Scientist: The target is an HPt domain-containing protein from an Actinomycetes bacterium.

Target sequence: MTRRRAQESAAVQAHITRRQDDLLARAMTMLADCPDDTLPAQVHRLVGTLGTYQLMEASALMRACEGDLQGSGPPPREVAVIRRTTLTSLSEIVAARGAYHEGTSPQ

Starting nanobody, numbered sequentially along the chain: DVQLQESGGGLVQAGGSLRLSCAASGSGSPFIRMGWWRQAPGKEREFVARIDIRGNKDLADSVKGRFTISIDSAENTLALQMNRLKPEDTAVYYCFAKNVDSYWGQGTQVTVSS

Predicted starting complex, target first:
Amino acid sequence: MTRRRAQESAAVQAHITRRQDDLLARAMTMLADCPDDTLPAQVHRLVGTLGTYQLMEASALMRACEGDLQGSGPPPREVAVIRRTTLTSLSEIVAARGAYHEGTSPQ
Amino acid sequence: DVQLQESGGGLVQAGGSLRLSCAASGSGSPFIRMGWWRQAPGKEREFVARIDIRGNKDLADSVKGRFTISIDSAENTLALQMNRLKPEDTAVYYCFAKNVDSYWGQGTQVTVSS
Repeated sequence: MTRRRAQESAAVQAHITRRQDDLLARAMTMLADCPDDTLPAQVHRLVGTLGTYQLMEASALMRACEGDLQGSGPPPREVAVIRRTTLTSLSEIVAARGAYHEGTSPQ
Repeated sequence: DVQLQESGGGLVQAGGSLRLSCAASGSGSPFIRMGWWRQAPGKEREFVARIDIRGNKDLADSVKGRFTISIDSAENTLALQMNRLKPEDTAVYYCFAKNVDSYWGQGTQVTVSS
């Protein structure tokens, strides 16, 4: 790899990492804030968006969440459990990246 | 079952400083947003400062430049540094935190004498 290609690769990786971190934080915020009636659509959209950014474990987590929400929909109490479980699992994925950033709280 | 506990309130002369802390205990999902609200006697509870999981901070206009909000991630505690305090800052200060659920602390009294 040439010196110029090595520098371009590092700059591209840094940009991708910042975008990935931002997307993960937005996904966590969505899981906490989104109204119940819009949650399935938002989760569905995140499956694709996370995959596009190569966040495959998080994308798979959203797909599992989407499956839990399918059908006539779970009752509100079960939706809250699904949100809490998914949010916790997502935060573990974030922690495992080793990309702890200022202002992001661990558990 | 999450509990928030405030500390650091008290009596201070105008122009002084106080640092409030809020500690979270119990099991629960990570918070995506934490903040401070206050309520003076006879008034509605009002927003003071907030910090989200991305590190974005928002402060009420009346406290900008005087108050600073921060999180100690190692201690999982929220702090509010209050400088150049004024009598109108006198209130009960409440810690707020949100994951899927919203949680409020019991409040800590801040009294600023002239």

Colleague: The structures are all computed, as is every verdict on whether a change strengthens, weakens or maintains binding.

Scientist: What does D101N in CDR3 do?

Colleague: It scores below the starting design, our baseline. The binder's Asp101 forms a salt bridge with the target's Arg84, and the mutant has no reliable binding pose. Asparagine is nearly the same shape but neutral, so the charge probably matters.

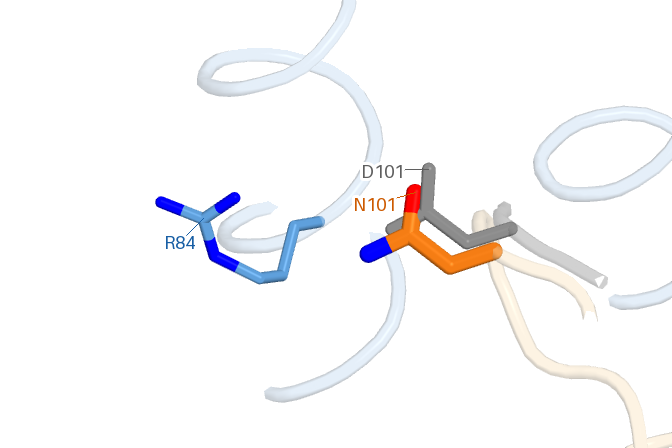
D101N beside the target's Arg84, with the old side chain gray, the new one orange and target residues blue. Each close-up shows one of several predicted models, with close polar atoms joined by dashes; the description keeps to bonds found in a majority of the models.

Scientist: And D52G in CDR2?

Colleague: It is predicted to be harmless, though no gain, so the baseline stays. Neither aspartate nor glycine keeps steady contact with the target, which may explain the indifference.

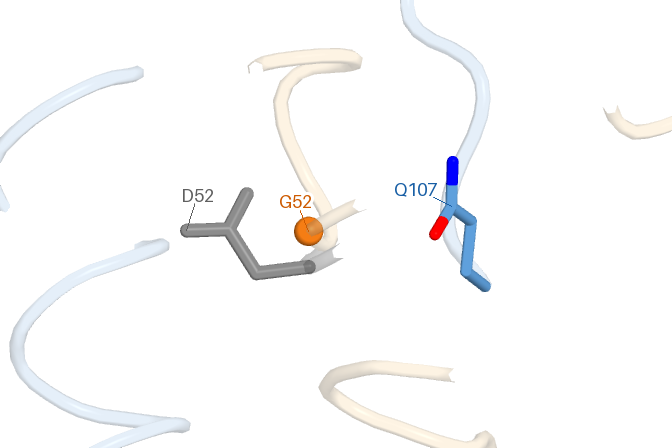
D52G, shown with the target's Gln107.

Scientist: How about G55I/K98L, in CDR2 and CDR3?

Colleague: The predicted effect is negative, and the pose becomes uncertain. The binder's Gly55 has no stable contact, but its Lys98 hydrogen-bonds to the target's Ala32 backbone and pairs with Asp33. Leucine's side chain can do neither, although stiffening CDR2 with isoleucine could also be responsible.

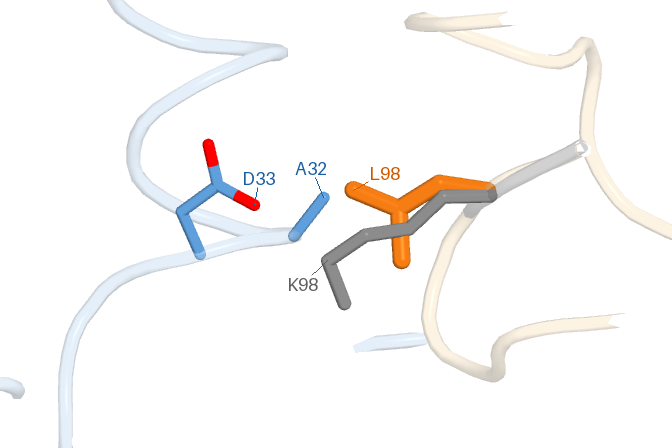
K98L laid onto the baseline pose, near the target's Ala32 and Asp33.

Scientist: What happens with I32Y/N99I/V100Y, across CDR1 and CDR3?

Colleague: That mutant is inferior by the score and has no trustworthy pose. In the baseline, Ile32 rests on the target's Met28, Thr29 and Ala32, Val100 lies against its Arg83 and Arg84, and Asn99 only grazes the surface. Tyrosines may be too bulky, but the changes can't be separated.

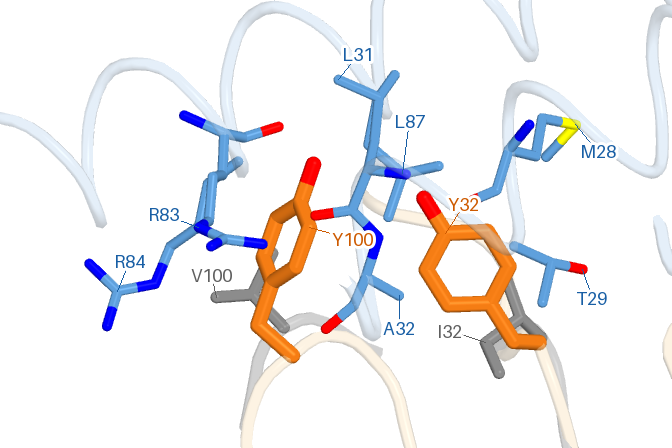
I32Y and V100Y laid onto the baseline pose, with target residues including Met28, Ala32, Arg83 and Arg84.

Scientist: And V100Q alone?

Colleague: It is predicted to be damaging, with no dependable pose. Arginines have greasy stems beneath their charged tips, and I infer that compact valine suits the target's Arg83 and Arg84 better than a longer, polar glutamine.

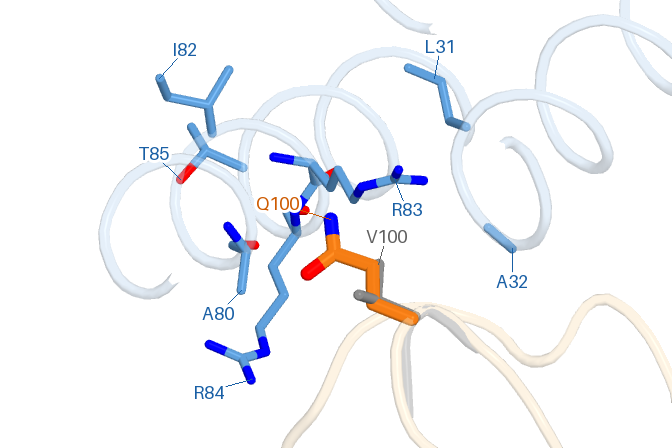
V100Q laid onto the baseline pose, with target residues including Arg83 and Arg84.

Scientist: What about I32S in CDR1?

Colleague: It scores below the baseline and can't be placed with confidence. Small, polar serine presumably gives up the nonpolar contact that isoleucine makes with the target's helix at Met28, Thr29 and Ala32.

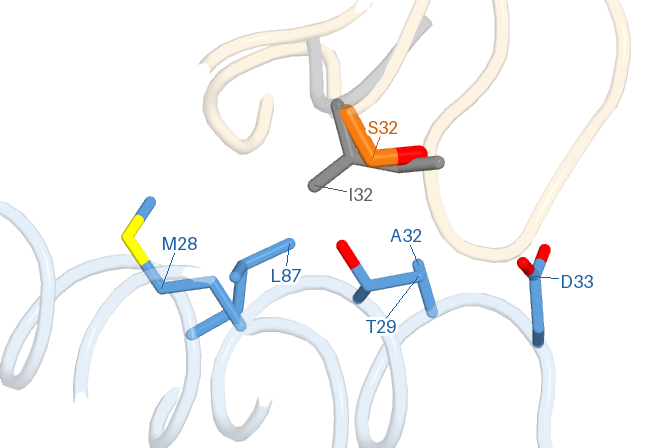
I32S laid onto the baseline pose, with target residues including Met28, Thr29 and Ala32.

Scientist: How does I53N/D101N fare?

Colleague: It is predicted to be harmful, and the pose is unresolved. Asparagine replaces the CDR2 isoleucine that touches the target's Met28, a plausibly poor match. But D101N scores lower by itself, so this says little about position 53.

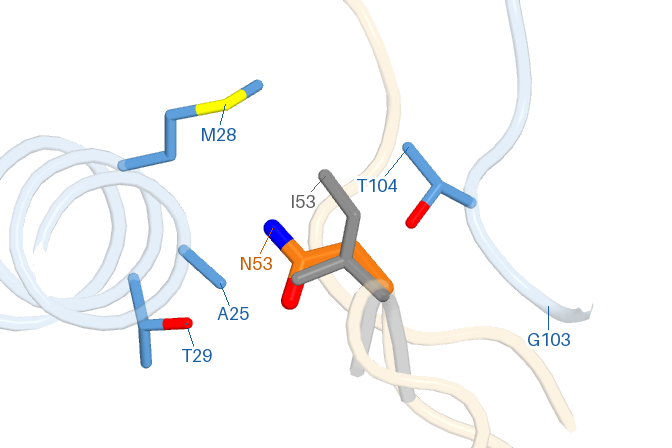
I53N laid onto the baseline pose, with target residues including Ala25, Met28 and Thr29.

Scientist: And P30D/D52I/G55D, in CDR1 and CDR2?

Colleague: The predicted effect is negative, with no convincing pose. Of the original residues, only Pro30 has a steady contact, against the target's Ser91. A charge there may be costly, though the CDR2 changes could also disturb their loop.

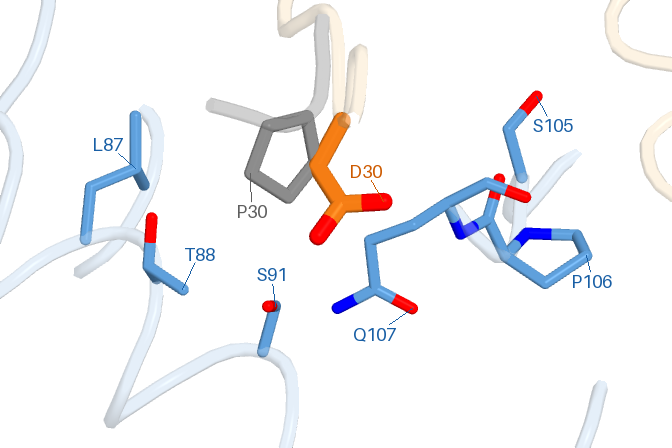
P30D laid onto the baseline pose, with target residues including Leu87, Thr88 and Ser91.

Scientist: What of I53V/K98S?

Colleague: By the score it is inferior, and its placement is uncertain. Both side chains shrink, so valine may fall short of the target's Met28, while serine can't form lysine's salt bridge with Asp33. Either could account for the drop.

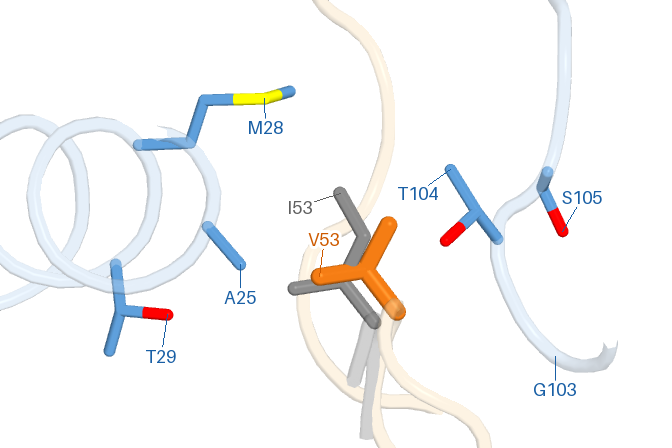
I53V laid onto the baseline pose, with target residues including Ala25 and Met28.

Scientist: What does P30L/R33K/D101Q give?

Colleague: A score below the baseline, without a reliable pose. Glutamine removes the charge facing the target's Arg84, and lysine alters the reach and geometry of the binder's Arg33, which pairs with the target's Asp33. Those changes could mask whatever leucine does near Ser91.

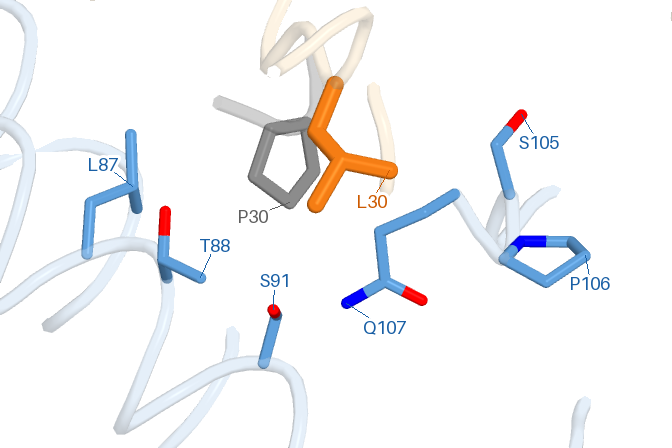
P30L laid onto the baseline pose, with target residues including Thr88 and Ser91.

Scientist: And S29P/I32V/I53L, in CDR1 and CDR2?

Colleague: This mutant scores above the baseline and replaces it. Pro29 gives up serine's hydrogen bonds to the target's Thr88 and Arg84 backbone, and rests against Arg84 and Leu87. Val32 keeps isoleucine's contacts, while Leu53 reaches Ala25 as well as Met28. Better nonpolar fit may explain the gain, though no single change can take credit.

The binder's Lys98 also loses its hydrogen bond and salt bridge, so this design evidently manages without them.

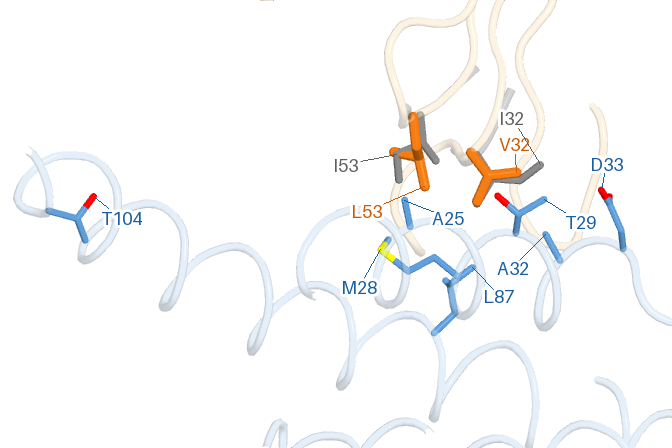
I32V and I53L, with target residues including Ala25, Met28, Thr29 and Ala32.

Scientist: On that baseline, what does P30I/M34I in CDR1 do?

Colleague: The predicted effect is strongly positive, and both changes carry forward. The pose shifts. Where proline simply touches the target's Ser91, Ile30 hydrogen-bonds to it through its backbone and nestles against Val94, Ala95, Tyr100 and Thr104. Proline lacks a backbone NH, so replacing it may permit that bond while adding hydrophobic reach. Ile34 just brushes the target's Gly103 and Thr104, whereas methionine has no steady contact.

Elsewhere, the binder's Phe31 gains a backbone-to-backbone hydrogen bond with Thr104, its Val2 meets Pro106, and its Pro29 trades Arg84 for Thr88. Engaging the target's C-terminal loop looks important, though the share of each change is unknown.

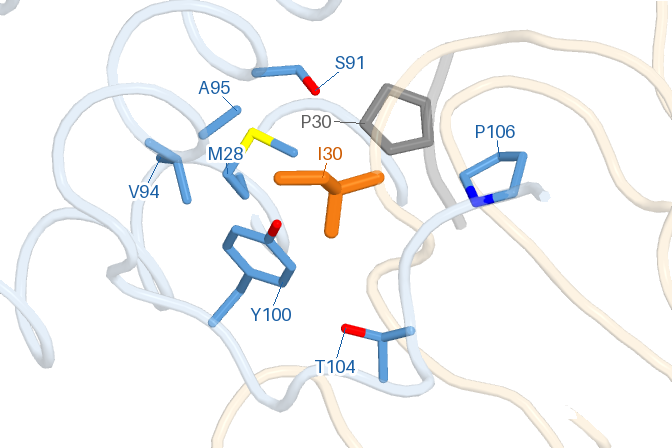
P30I, with target residues including Ser91, Val94, Ala95, Tyr100 and Thr104.

Scientist: What about I30L at that same position?

Colleague: It is predicted to be advantageous and becomes the baseline. Leucine keeps the Ser91 hydrogen bond and the contacts with Val94, Ala95 and Tyr100, and touches the target's Ser105 instead of Thr104. The binder's Ile34 now settles on Gly103, and its framework Ile71 on Glu102. Branching farther from the backbone may let the target's loop fit better. So the earlier drop with P30L/R33K/D101Q probably reflects the accompanying changes or the different background.

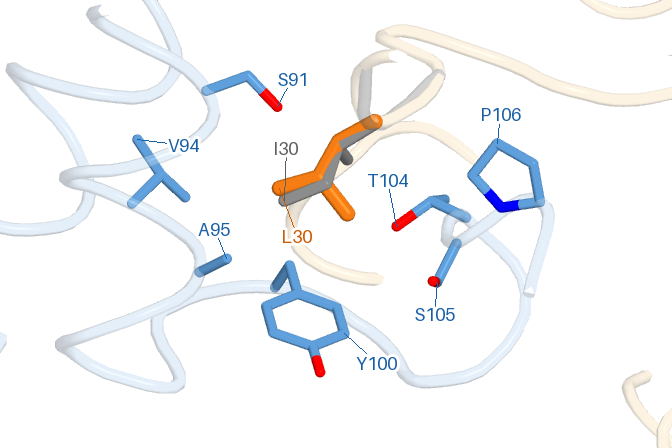
I30L, with target residues including Ser91, Val94, Ala95, Tyr100 and Ser105.

Scientist: How does D52L/L53T in CDR2 compare?

Colleague: It scores far below the baseline. Asp52 lightly touches the target's His101 and Thr104, while Leu52 has no stable contact. Thr53 still meets Ala25, Met28 and Tyr100, but lacks leucine's backbone hydrogen bond with His101.

The binder's Phe31 also loses its bond to Thr104, and its Ile34 leaves Gly103. New contacts, including a backbone bond from the binder's Gly26 to Gln107, apparently don't compensate. I suspect a loosened hold on the target's loop, from either change or both.

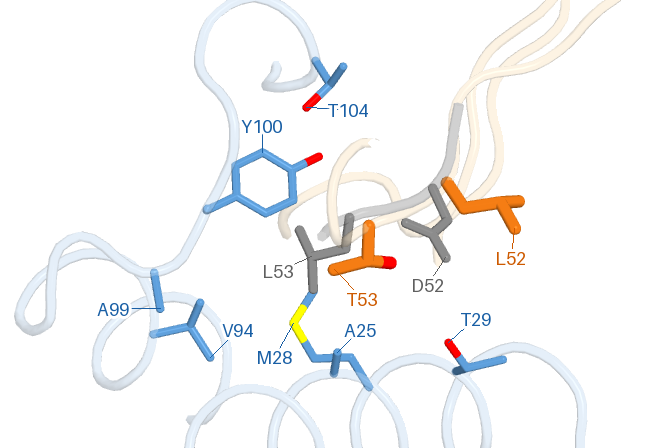
L53T and D52L, with target residues including Ala25, Met28, Tyr100 and Thr104.

Scientist: And L53F/D101M?

Colleague: It is predicted to be very damaging. Phe53 keeps leucine's contacts and adds the target's Val94 and Thr104, but Met101 loses the Arg84 salt bridge and finds no steady partner. The binder's Val32 also slips off Thr29, and its Ile34 off Gly103. The missing charge is a likely cause, given D101N, although the ring may also displace its neighbors.

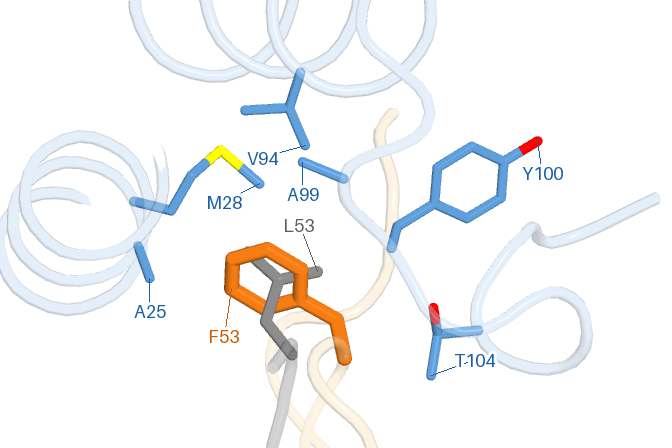
L53F, with target residues including Ala25, Met28, Val94, Tyr100 and Thr104.

Scientist: What about G28T/P29G/N99Q, in CDR1 and CDR3?

Colleague: It is inferior by the score, so the baseline stands. Pro29 sits against the target's Leu87 and Thr88, whereas glycine only skims Ser91, Thr104 and Pro106. Position 28 swaps a faint contact with Pro106 for one with Thr88, and position 99 stays marginal. The binder's Val2 and Phe31 both lose their packing on Pro106. A more flexible CDR1 may be the cause, though no change is isolated.

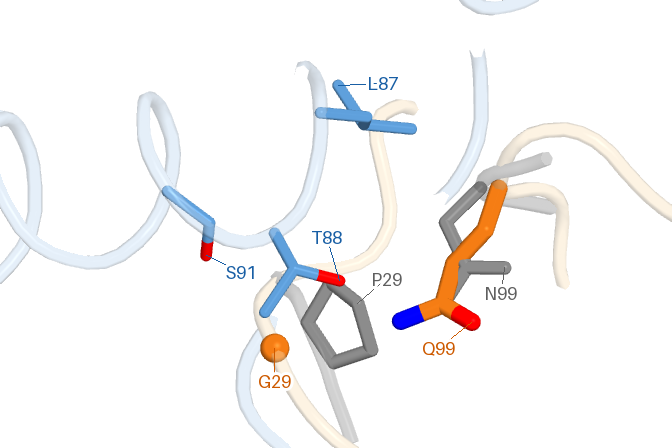
P29G and N99Q, with the target's Leu87, Thr88 and Ser91.

Scientist: Which design comes out best overall?

Colleague: The one carrying S29P/P30L/I32V/M34I/I53L. It scores far above the start, and its interface is predicted with confidence.

Its sequence is: DVQLQESGGGLVQAGGSLRLSCAASGSGPLFVRIGWWRQAPGKEREFVARIDLRGNKDLADSVKGRFTISIDSAENTLALQMNRLKPEDTAVYYCFAKNVDSYWGQGTQVTVSS

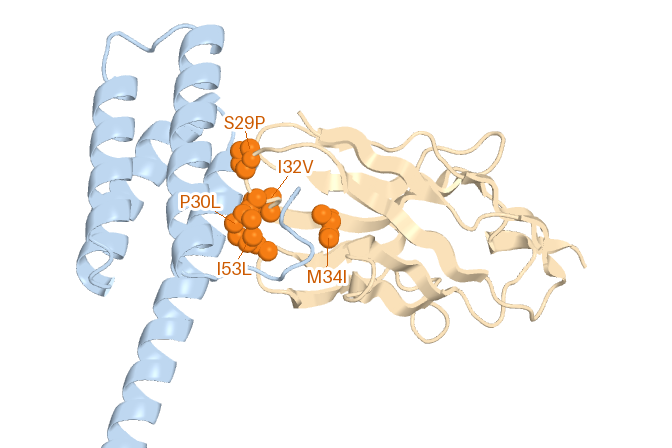
The final complex, with the target pale blue, the binder pale orange and the side chains that differ from the start as orange spheres.

Scientist: So what does this target want from a binder?

Colleague: The predictions favor a nonpolar center with moderately sized side chains. At binder position 30, leucine does best against the target's Val94, Ala95 and Tyr100, with its backbone bonded to Ser91. Pro29 covers Leu87 and Thr88, Val32 and Leu53 share Met28, and Val100 lies on Arg83 and Arg84. The target's C-terminal loop is held by backbone bonds from the binder's Phe31 and Leu53, with support from Ile34 and the framework.

Around that center, the predictions favor complementary charges: the binder's Asp101 with Arg84, Arg33 with Asp33, and Arg54 with Asp22, though only the first is probed alone. They argue against neutralizing position 101, or putting serine at 32 or glutamine at 100. More tentatively, since these come only in combinations, they disfavor glycine at 29, polar residues at 53, and aromatic rings at 32, 53 or 100.